# Designing a minibinder for an ASCH domain-containing protein

The target is an ASCH domain-containing protein from Chloroflexota.

Target sequence: MKALSMKQPWAWLVCVGIKDTENRYWHLRAGLPRRIYVHTSKTIDREAFAWLVGHIPKDILAKAMVNGVPNAGMFITGAIIGEVDLVSCKFRGEGLNANLFSIWHMLGQWGFKLANPVLYDKPIPCKGKLSFFEPDIHSG

Starting binder sequence: MIEKGENYIILRISTKKLPDGRIRYINKVYLWSKDGTIILTLDEIYDPKTDTWVLTVKMKFIPK

Predicted starting complex, target first:
């Protein structure tokens, strides 16, 4: 099973099932659906927190940040933190009706629809690589 | 100081070296809306030995 790197807090939002679309400037023409490890890159996207408050209802955001899941609101980088299915891939072009797209699908990007997220109880430290990669995580 | 937009700003409030060599940053995100001000406190710990971050977020809403 391959991994894909995402910046925090986006990686956490994927694994807890809040974020339903992963955005890339590239696509996959074959090999979907596939299950992936969610890896947290070294970089925290601090601007994302401002975007979240401006675009996500405050009650949803408060539940995500405060309680309901162990380690809620705690973000760790440089690790595999969970798993998710990439179901399908489509492009969001200019001039299309915004109602056709998830709020998580960014304009001008390929959106991978996400399903069946899992957040691990304990992250697995791991170096990231570009695109899909085989993580170096075997136990022996 | 980190970043600003039309209705938000992100400021680094403090930087502190911990006794074990990790570095703790406190950043705040201030957002202004018609309903009030939202403040996120980003409590970030960087470990230079592993080149990794752990971040905790707390939210406060101040109604208008």
């Amino acid at each position: 099973m391959k991994a894909l790197s995402m910046k925090q807090p986006w990686a956490w939002l994927v694994c807890v099932g809040i974020k339903d679309t992963e955005n890339r400037y590239w696509h996959l023409r074959a090999g979907l659906p596939r299950r992936i490890y969610v890896h947290t890159s070294k970089t925290i996207d601090r601007e994302a927190f401002a975007w979240l408050v401006g675009h996500i209802p405050k009650d949803i955001l408060a539940k995500a940040m405060v309680n309901g899941v162990p380690n809620a609101g705690m973000f760790i980088t440089g690790a595999i933190i969970g798993e998710v299915d990439l179901v399908s891939c489509k492009f969001r072009g200019e001039g299309l009706n915004a109602n056709l797209f998830s709020i998580w699908h960014m304009l001008g990007q390929w959106g991978f629809k996400l399903a069946n997220p899992v957040l691990y109880d304990k992250p697995i430290p791991c170096k990231g690589k570009l695109s899909f990669f085989e993580p170096d995580i075997h136990s022996g | 100081m980190i970043e600003k937009g039309e209705n938000y700003i992100i400021l680094r409030i403090s930087t502190k070296k911990l006794p074990d060599g990790r570095i703790r940053y406190i950043n705040k995100v201030y957002l202004w809306s018609k309903d009030g001000t939202i403040i996120l406190t980003l409590d970030e710990i960087y470990d230079p030995k592993t080149d990794t971050w752990v971040l905790t977020v707390k939210m406060k809403f101040i109604p208008k």

All structures and changes in binding described here come from prediction, not measurement.

## 1. p.Asp51Phe

Problem: What happens when p.Asp51Phe replaces an acid on the binder's fifth strand with an aromatic ring?

Solution: Predicted binding is about the same, so the starting design remains the current lead. Asp51 forms a salt bridge with target Lys42, whereas Phe51 only grazes that lysine. The bridge appears to contribute little, as is common for ion pairs exposed to water.

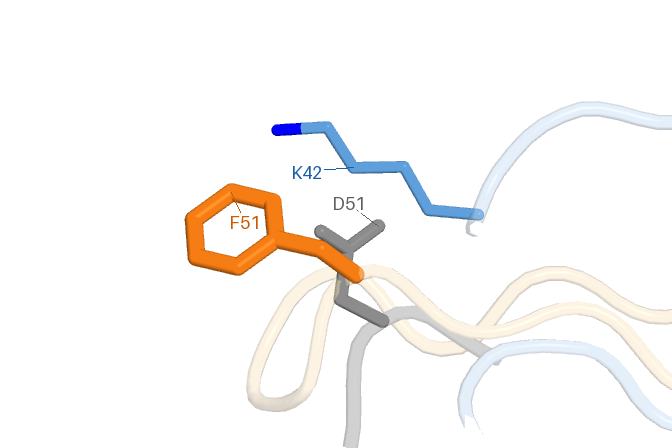
The p.Asp51Phe site beside target Lys42, with the old side chain gray, the new one orange and the target blue. Only one of the repeated predictions is pictured each time, with dashes for its possible hydrogen bonds; some don't hold up in repeat predictions, and the text doesn't count them.

## 2. p.Leu42Pro + p.Val54Glu

Problem: How does the binder respond to p.Leu42Pro + p.Val54Glu, on strands 4 and 5?

Solution: The mutant severely underperforms in silico and is dropped. In the current lead, Leu42 rests against target Arg46 and Phe49, and Val54 against target Met74 and Ile76. The mutant cannot be placed reliably on the target. Proline lacks the backbone NH used in strand pairing and may disrupt the sheet, but this pair does not separate the two mutations' effects.

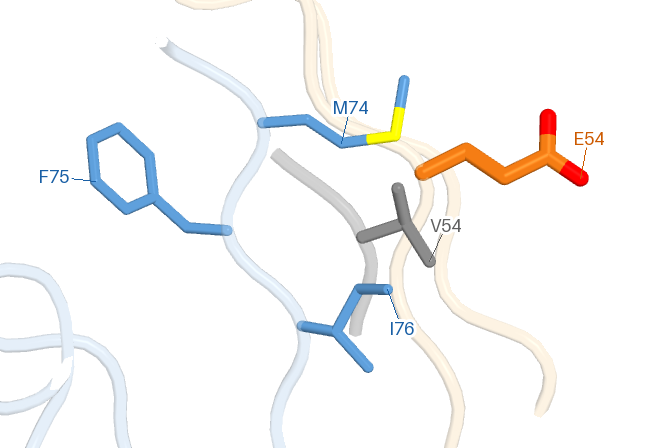
The p.Val54Glu site with target Met74, Phe75 and Ile76, the mutant overlaid on the earlier design's pose.

## 3. p.Val29Leu

Problem: What does one extra carbon on strand 3 do in p.Val29Leu?

Solution: Predicted affinity rises, and this mutant becomes the current lead. Val29 scarcely reaches target Ala50, while Leu29 sits against both Phe49 and Ala50 on a target helix. The longer side chain probably fills a gap and buries more nonpolar surface.

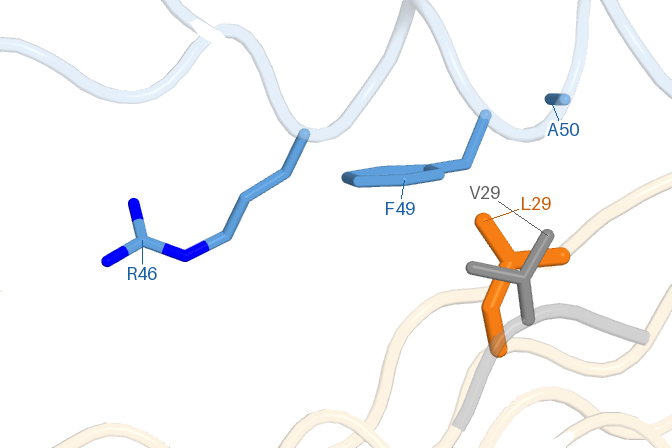
The p.Val29Leu site with target Arg46, Phe49 and Ala50.

## 4. p.Leu31Met

Problem: Further along strand 3, how does the flexible, unbranched side chain of p.Leu31Met compare?

Solution: It ranks about level with the current lead, which keeps Leu31. Both residues contact target Ala50 and Val53, so methionine seems to cover the same nonpolar patch without adding anything.

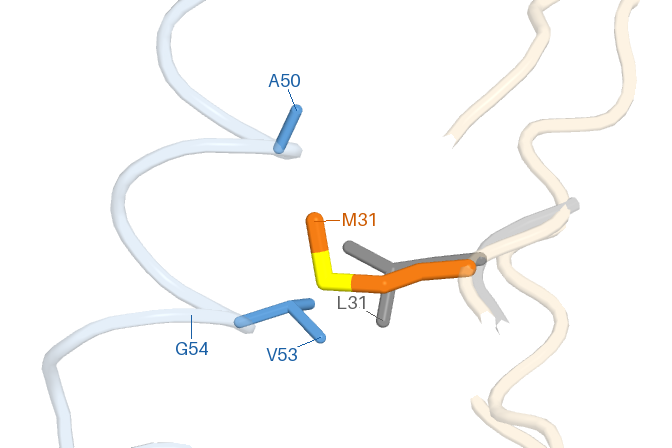
The p.Leu31Met site with target Ala50, Val53 and Gly54.

## 5. p.Glu3Arg + p.Tyr8Gln

Problem: What follows when p.Glu3Arg + p.Tyr8Gln reverses a charge on strand 1 and swaps a ring for an amide on strand 2?

Solution: Predicted binding is weaker, and neither mutation is kept. Glu3 lies against the like-charged target Glu47, and Arg3 turns that contact into a salt bridge. However, Gln8 retains little of Tyr8's packing with target Ala50, and binder Ile10 loses contact with target Arg46. The lost packing may outweigh the new bridge, though neither mutation is tested alone.

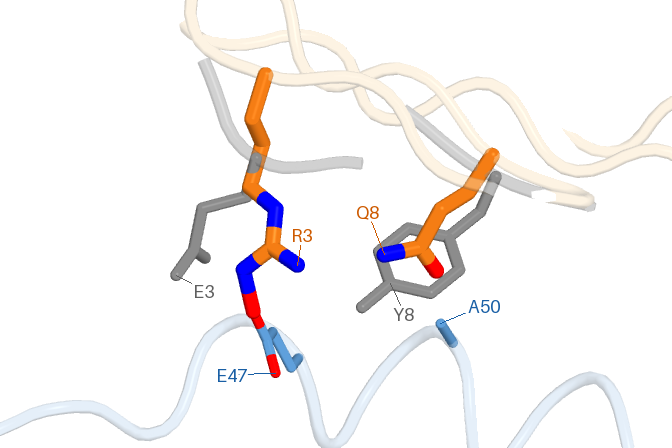
The p.Glu3Arg + p.Tyr8Gln sites with target Glu47 and Ala50.

## 6. p.Glu3Lys

Problem: How does p.Glu3Lys fare, reversing that charge with binder Tyr8 in place?

Solution: This mutation is expected to enhance affinity and joins the current lead. Lys3 only brushes target Glu47, but that acid gains a hydrogen bond from binder Tyr8 and packing from binder Ile10. With no salt bridge from Lys3, the likely benefit is relief of repulsion, letting Glu47 settle against the binder.

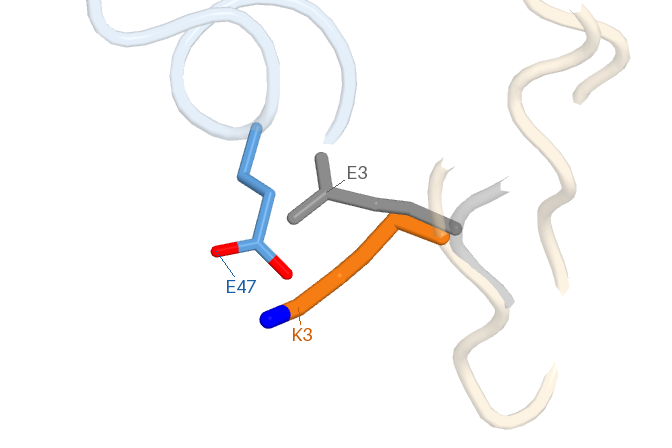
The p.Glu3Lys site with target Glu47.

## 7. p.Lys3Tyr

Problem: What if p.Lys3Tyr puts an uncharged aromatic residue at the same position?

Solution: Predicted affinity hardly moves, and Lys3 stays. Tyr3 makes fuller contact with target Glu47, while elsewhere binder Val57 loses touch with target Met65. The tie suggests that avoiding a negative charge at position 3 matters more than supplying a positive one.

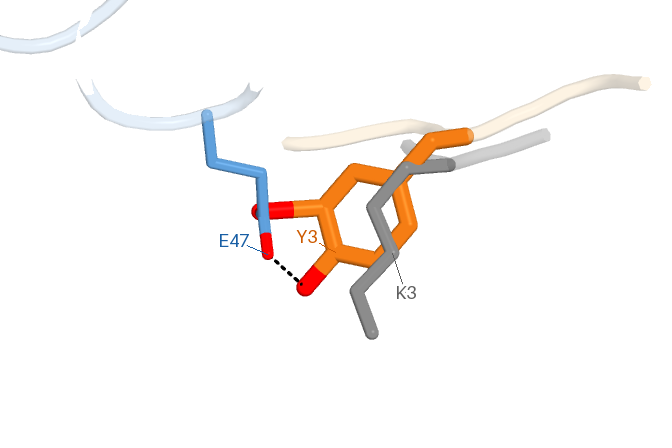
The p.Lys3Tyr site with target Glu47.

## 8. p.Arg12Glu

Problem: Binder Arg12, on strand 2, lies near target Arg46. What does the charge reversal p.Arg12Glu do?

Solution: Predicted affinity falls sharply, so Arg12 is retained. The like-charge pairing disappears, but Glu12 finds no lasting partner on the target. Binder Lys3 even gains a salt bridge with target Glu47. These contacts do not explain the loss, a reminder that nearby charges alone are an unreliable guide.

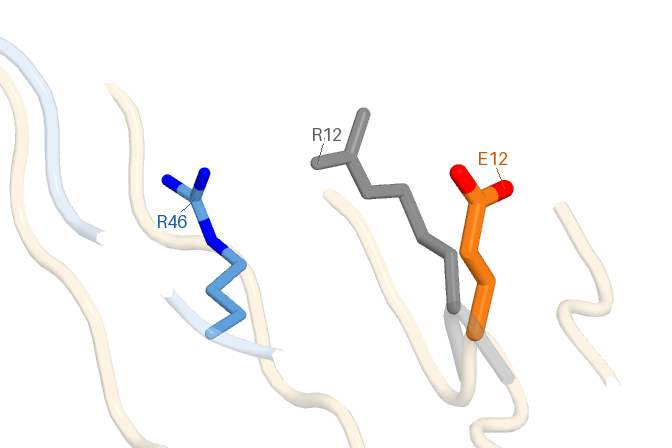
The p.Arg12Glu site with target Arg46.

## 9. p.Phe61Tyr

Problem: What is the effect of p.Phe61Tyr, which adds a hydroxyl to a ring on strand 5?

Solution: The mutant performs much like the current lead in silico and is not adopted. Either ring lies against target Lys58, and the hydroxyl apparently adds no useful interaction.

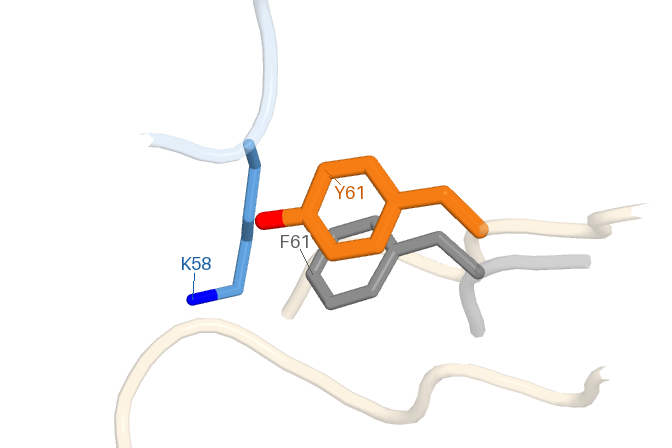
The p.Phe61Tyr site with target Lys58.

## 10. p.Leu29Phe + p.Ile38Glu

Problem: How does p.Leu29Phe + p.Ile38Glu fare, with a ring on strand 3 and an acid on strand 4?

Solution: It ranks lower and is set aside. Phe29 keeps leucine's contacts with target Phe49 and Ala50. Glu38 still touches target Val53 and replaces packing against target Lys58 with a salt bridge.

Elsewhere, binder Lys3 gains a bridge to target Glu47, and binder Met59 shifts from target Ala62 to Leu61. Binder Ile10 and Glu44 lose packing against target Glu47 and Arg46, respectively. These scattered changes suggest a less snug fit that cannot be assigned to either mutation.

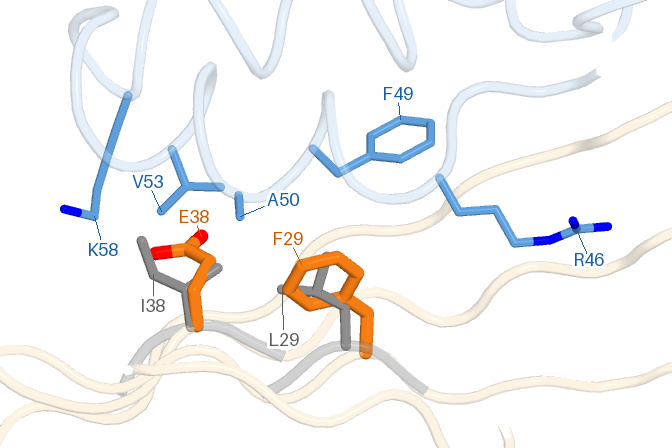
The p.Leu29Phe + p.Ile38Glu sites with target Arg46, Phe49, Ala50, Val53 and Lys58.

## 11. p.Leu40Asp + p.Asp51Ala

Problem: What results when p.Leu40Asp + p.Asp51Ala adds an acid to strand 4 and removes one from strand 5?

Solution: Predicted binding is far weaker, and the current lead stands. Leu40 normally meets target Phe49 and Asp51 pairs with target Lys42, but the mutant yields no dependable bound structure. Since mutant 1 tolerates losing Asp51, the likelier cause is Asp40, whose charge would be costly to bury against a nonpolar ring. That mutation is not tested alone.

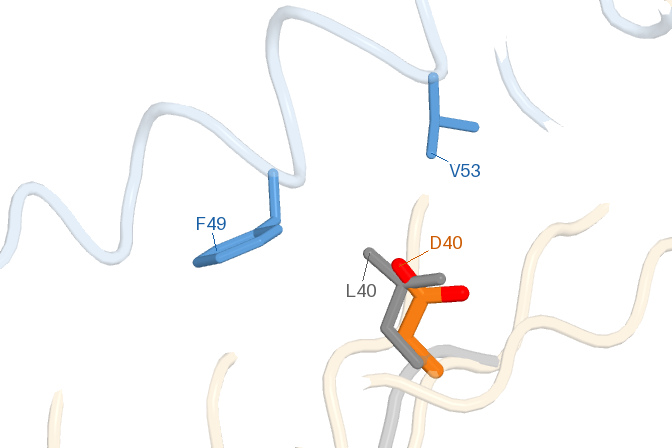
The p.Leu40Asp site with target Phe49 and Val53.

## 12. p.Ile38Thr + p.Leu55Met

Problem: What comes of p.Ile38Thr + p.Leu55Met, with a smaller, polar residue on strand 4 and a more flexible one on strand 5?

Solution: The pair outperforms the current lead in silico, and both mutations are carried forward. Thr38 keeps contact with target Val53 but releases target Lys58. Like leucine, Met55 nestles among target Ile44, Phe49 and Phe75 and shares a backbone hydrogen bond with Phe75. Binder Leu42 loses contact with target Phe49. The contacts do not account for the gain, and neither mutation can take sole credit.

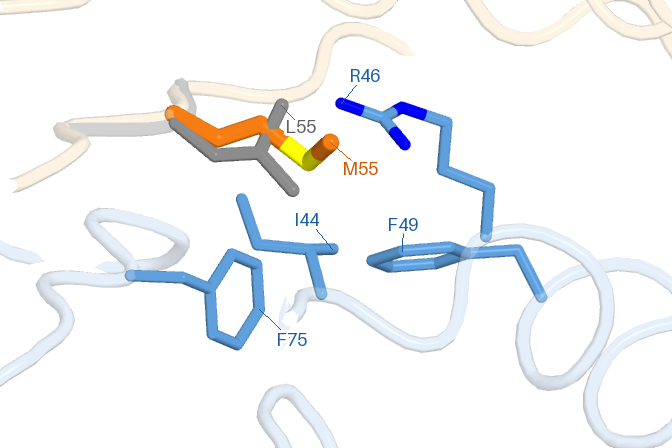
The p.Leu55Met site with target Ile44, Arg46, Phe49 and Phe75.

## 13. p.Lys58Leu

Problem: The binder has its own Lys58, on strand 5. What happens when p.Lys58Leu makes it nonpolar?

Solution: Predicted affinity is essentially unchanged, so lysine stays. It has no persistent target contact, and Leu58 only skims target Asn67. This position seems to lie outside the main interface.

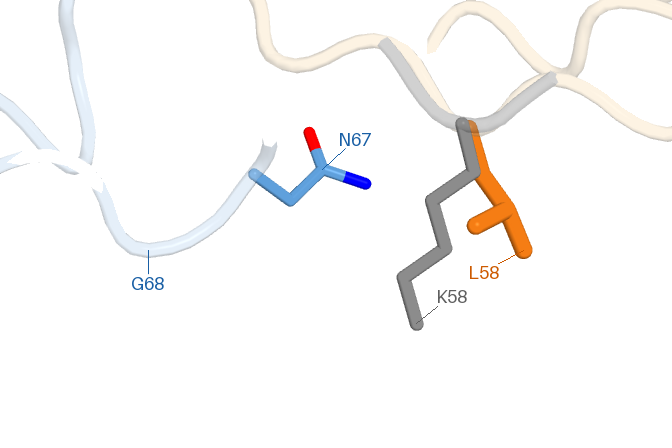
The p.Lys58Leu site with target Asn67 and Gly68.

## 14. p.Thr38Phe

Problem: How does a large ring on strand 4 perform in p.Thr38Phe?

Solution: The mutant ranks about the same, and the current lead keeps Thr38. Phe38 touches target Lys58 as well as Val53, and binder Leu42 regains contact with target Phe49. Restoring the contacts lost in mutant 12 brings no clear benefit, suggesting that they carry little weight.

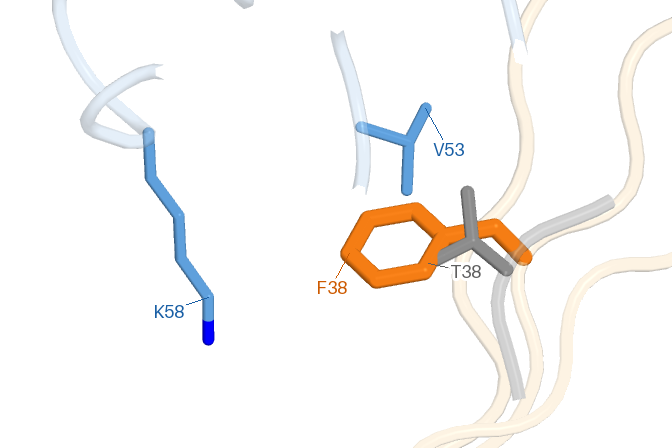
The p.Thr38Phe site with target Val53 and Lys58.

## 15. p.Leu31Phe

Problem: What does the same ring do on strand 3, in p.Leu31Phe?

Solution: Predicted binding is stronger, making this the current lead. Phe31 preserves the contacts with target Ala50 and Val53 and extends to target Gly54. Glycine leaves an open patch on a helix, which a broad ring can cover. That may explain why phenylalanine helps where methionine, with the same partners as leucine, does not.

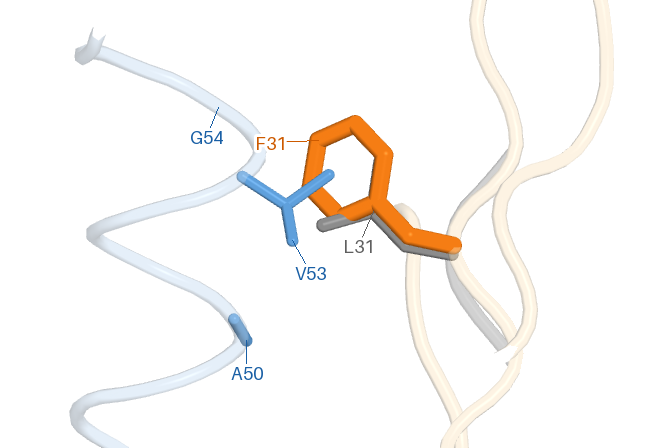
The p.Leu31Phe site with target Ala50, Val53 and Gly54.

## 16. p.Ile10Asn

Problem: How does the binder respond when p.Ile10Asn exchanges a branched hydrocarbon on strand 2 for an amide?

Solution: The mutation is expected to reduce affinity greatly and is discarded. Ile10 lies against target Arg46 and Glu47, whereas Asn10 holds no stable contact. Binder Lys3 also loses target Glu47, and binder Leu29 loses target Phe49 and Ala50. Isoleucine probably packs against the nonpolar stems of the charged residues, helping seat the sheet on the helix.

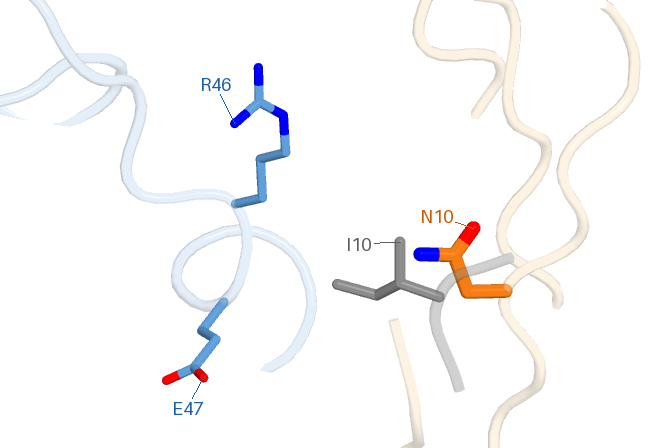
The p.Ile10Asn site with target Arg46 and Glu47.

## 17. p.Val54Glu

Problem: What does p.Val54Glu do on strand 5 without an accompanying proline?

Solution: Predicted affinity stays about level, and Val54 is kept. Valine rests on target Ile76, while Glu54 makes only glancing contact with target Gly73, Phe75 and Ile76. That packing appears dispensable, which points to Pro42 as the main problem in mutant 2, although the surrounding sequence now differs.

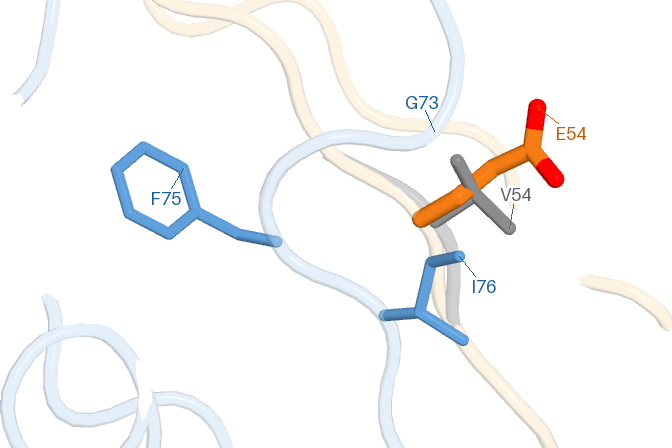
The p.Val54Glu site with target Gly73, Phe75 and Ile76.

## What this target wants from a binder

The best design overall is mutant 15, which carries p.Glu3Lys + p.Val29Leu + p.Leu31Phe + p.Ile38Thr + p.Leu55Met and ranks far higher than the start in silico.

Final sequence: MIKKGENYIILRISTKKLPDGRIRYINKLYFWSKDGTTILTLDEIYDPKTDTWVMTVKMKFIPK

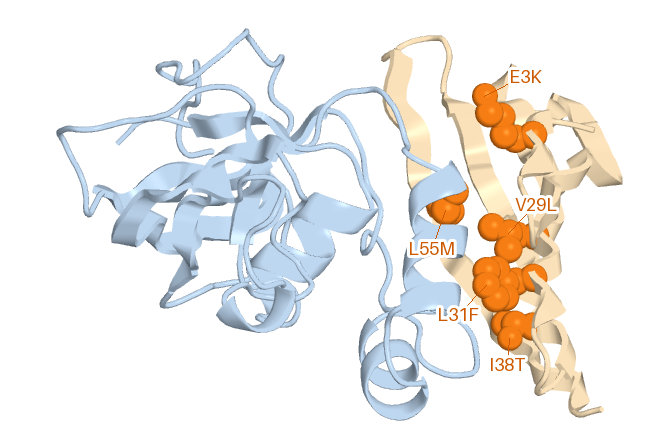
The final complex, with the target pale blue, the binder pale orange and side chains that differ from the start as orange spheres.

The predictions favor a sheet with a nonpolar face against the target helix bearing Phe49, Ala50, Val53 and Gly54. Leucine at binder position 29 and phenylalanine at 31 each improve predicted binding, and neighboring Leu40 is probably best kept nonpolar. On strand 5, binder Trp53 and Met55 pack against target Ile44 and form backbone hydrogen bonds with target Thr77 and Phe75, respectively, while binder Val57 covers target Phe49, Met65 and Phe75. Positions 53 and 57 are untested, and Met55 is supported only together with Thr38.

Around target Arg46 and Glu47, the predictions favor binder Ile10, Arg12 and a non-acidic residue at position 3. Binder Tyr8 supplies a hydrogen bond to Glu47, and binder Glu44 a salt bridge to Arg46. Binder positions 38, 51, 54, 58 and 61 tolerate the single mutations tried.

The computed rankings argue against asparagine at binder position 10 and glutamate at 12. Less directly, through paired mutations, they warn against an acid at 40 and proline at 42. Overall, they reward well-fitted nonpolar packing on the helix more consistently than added salt bridges.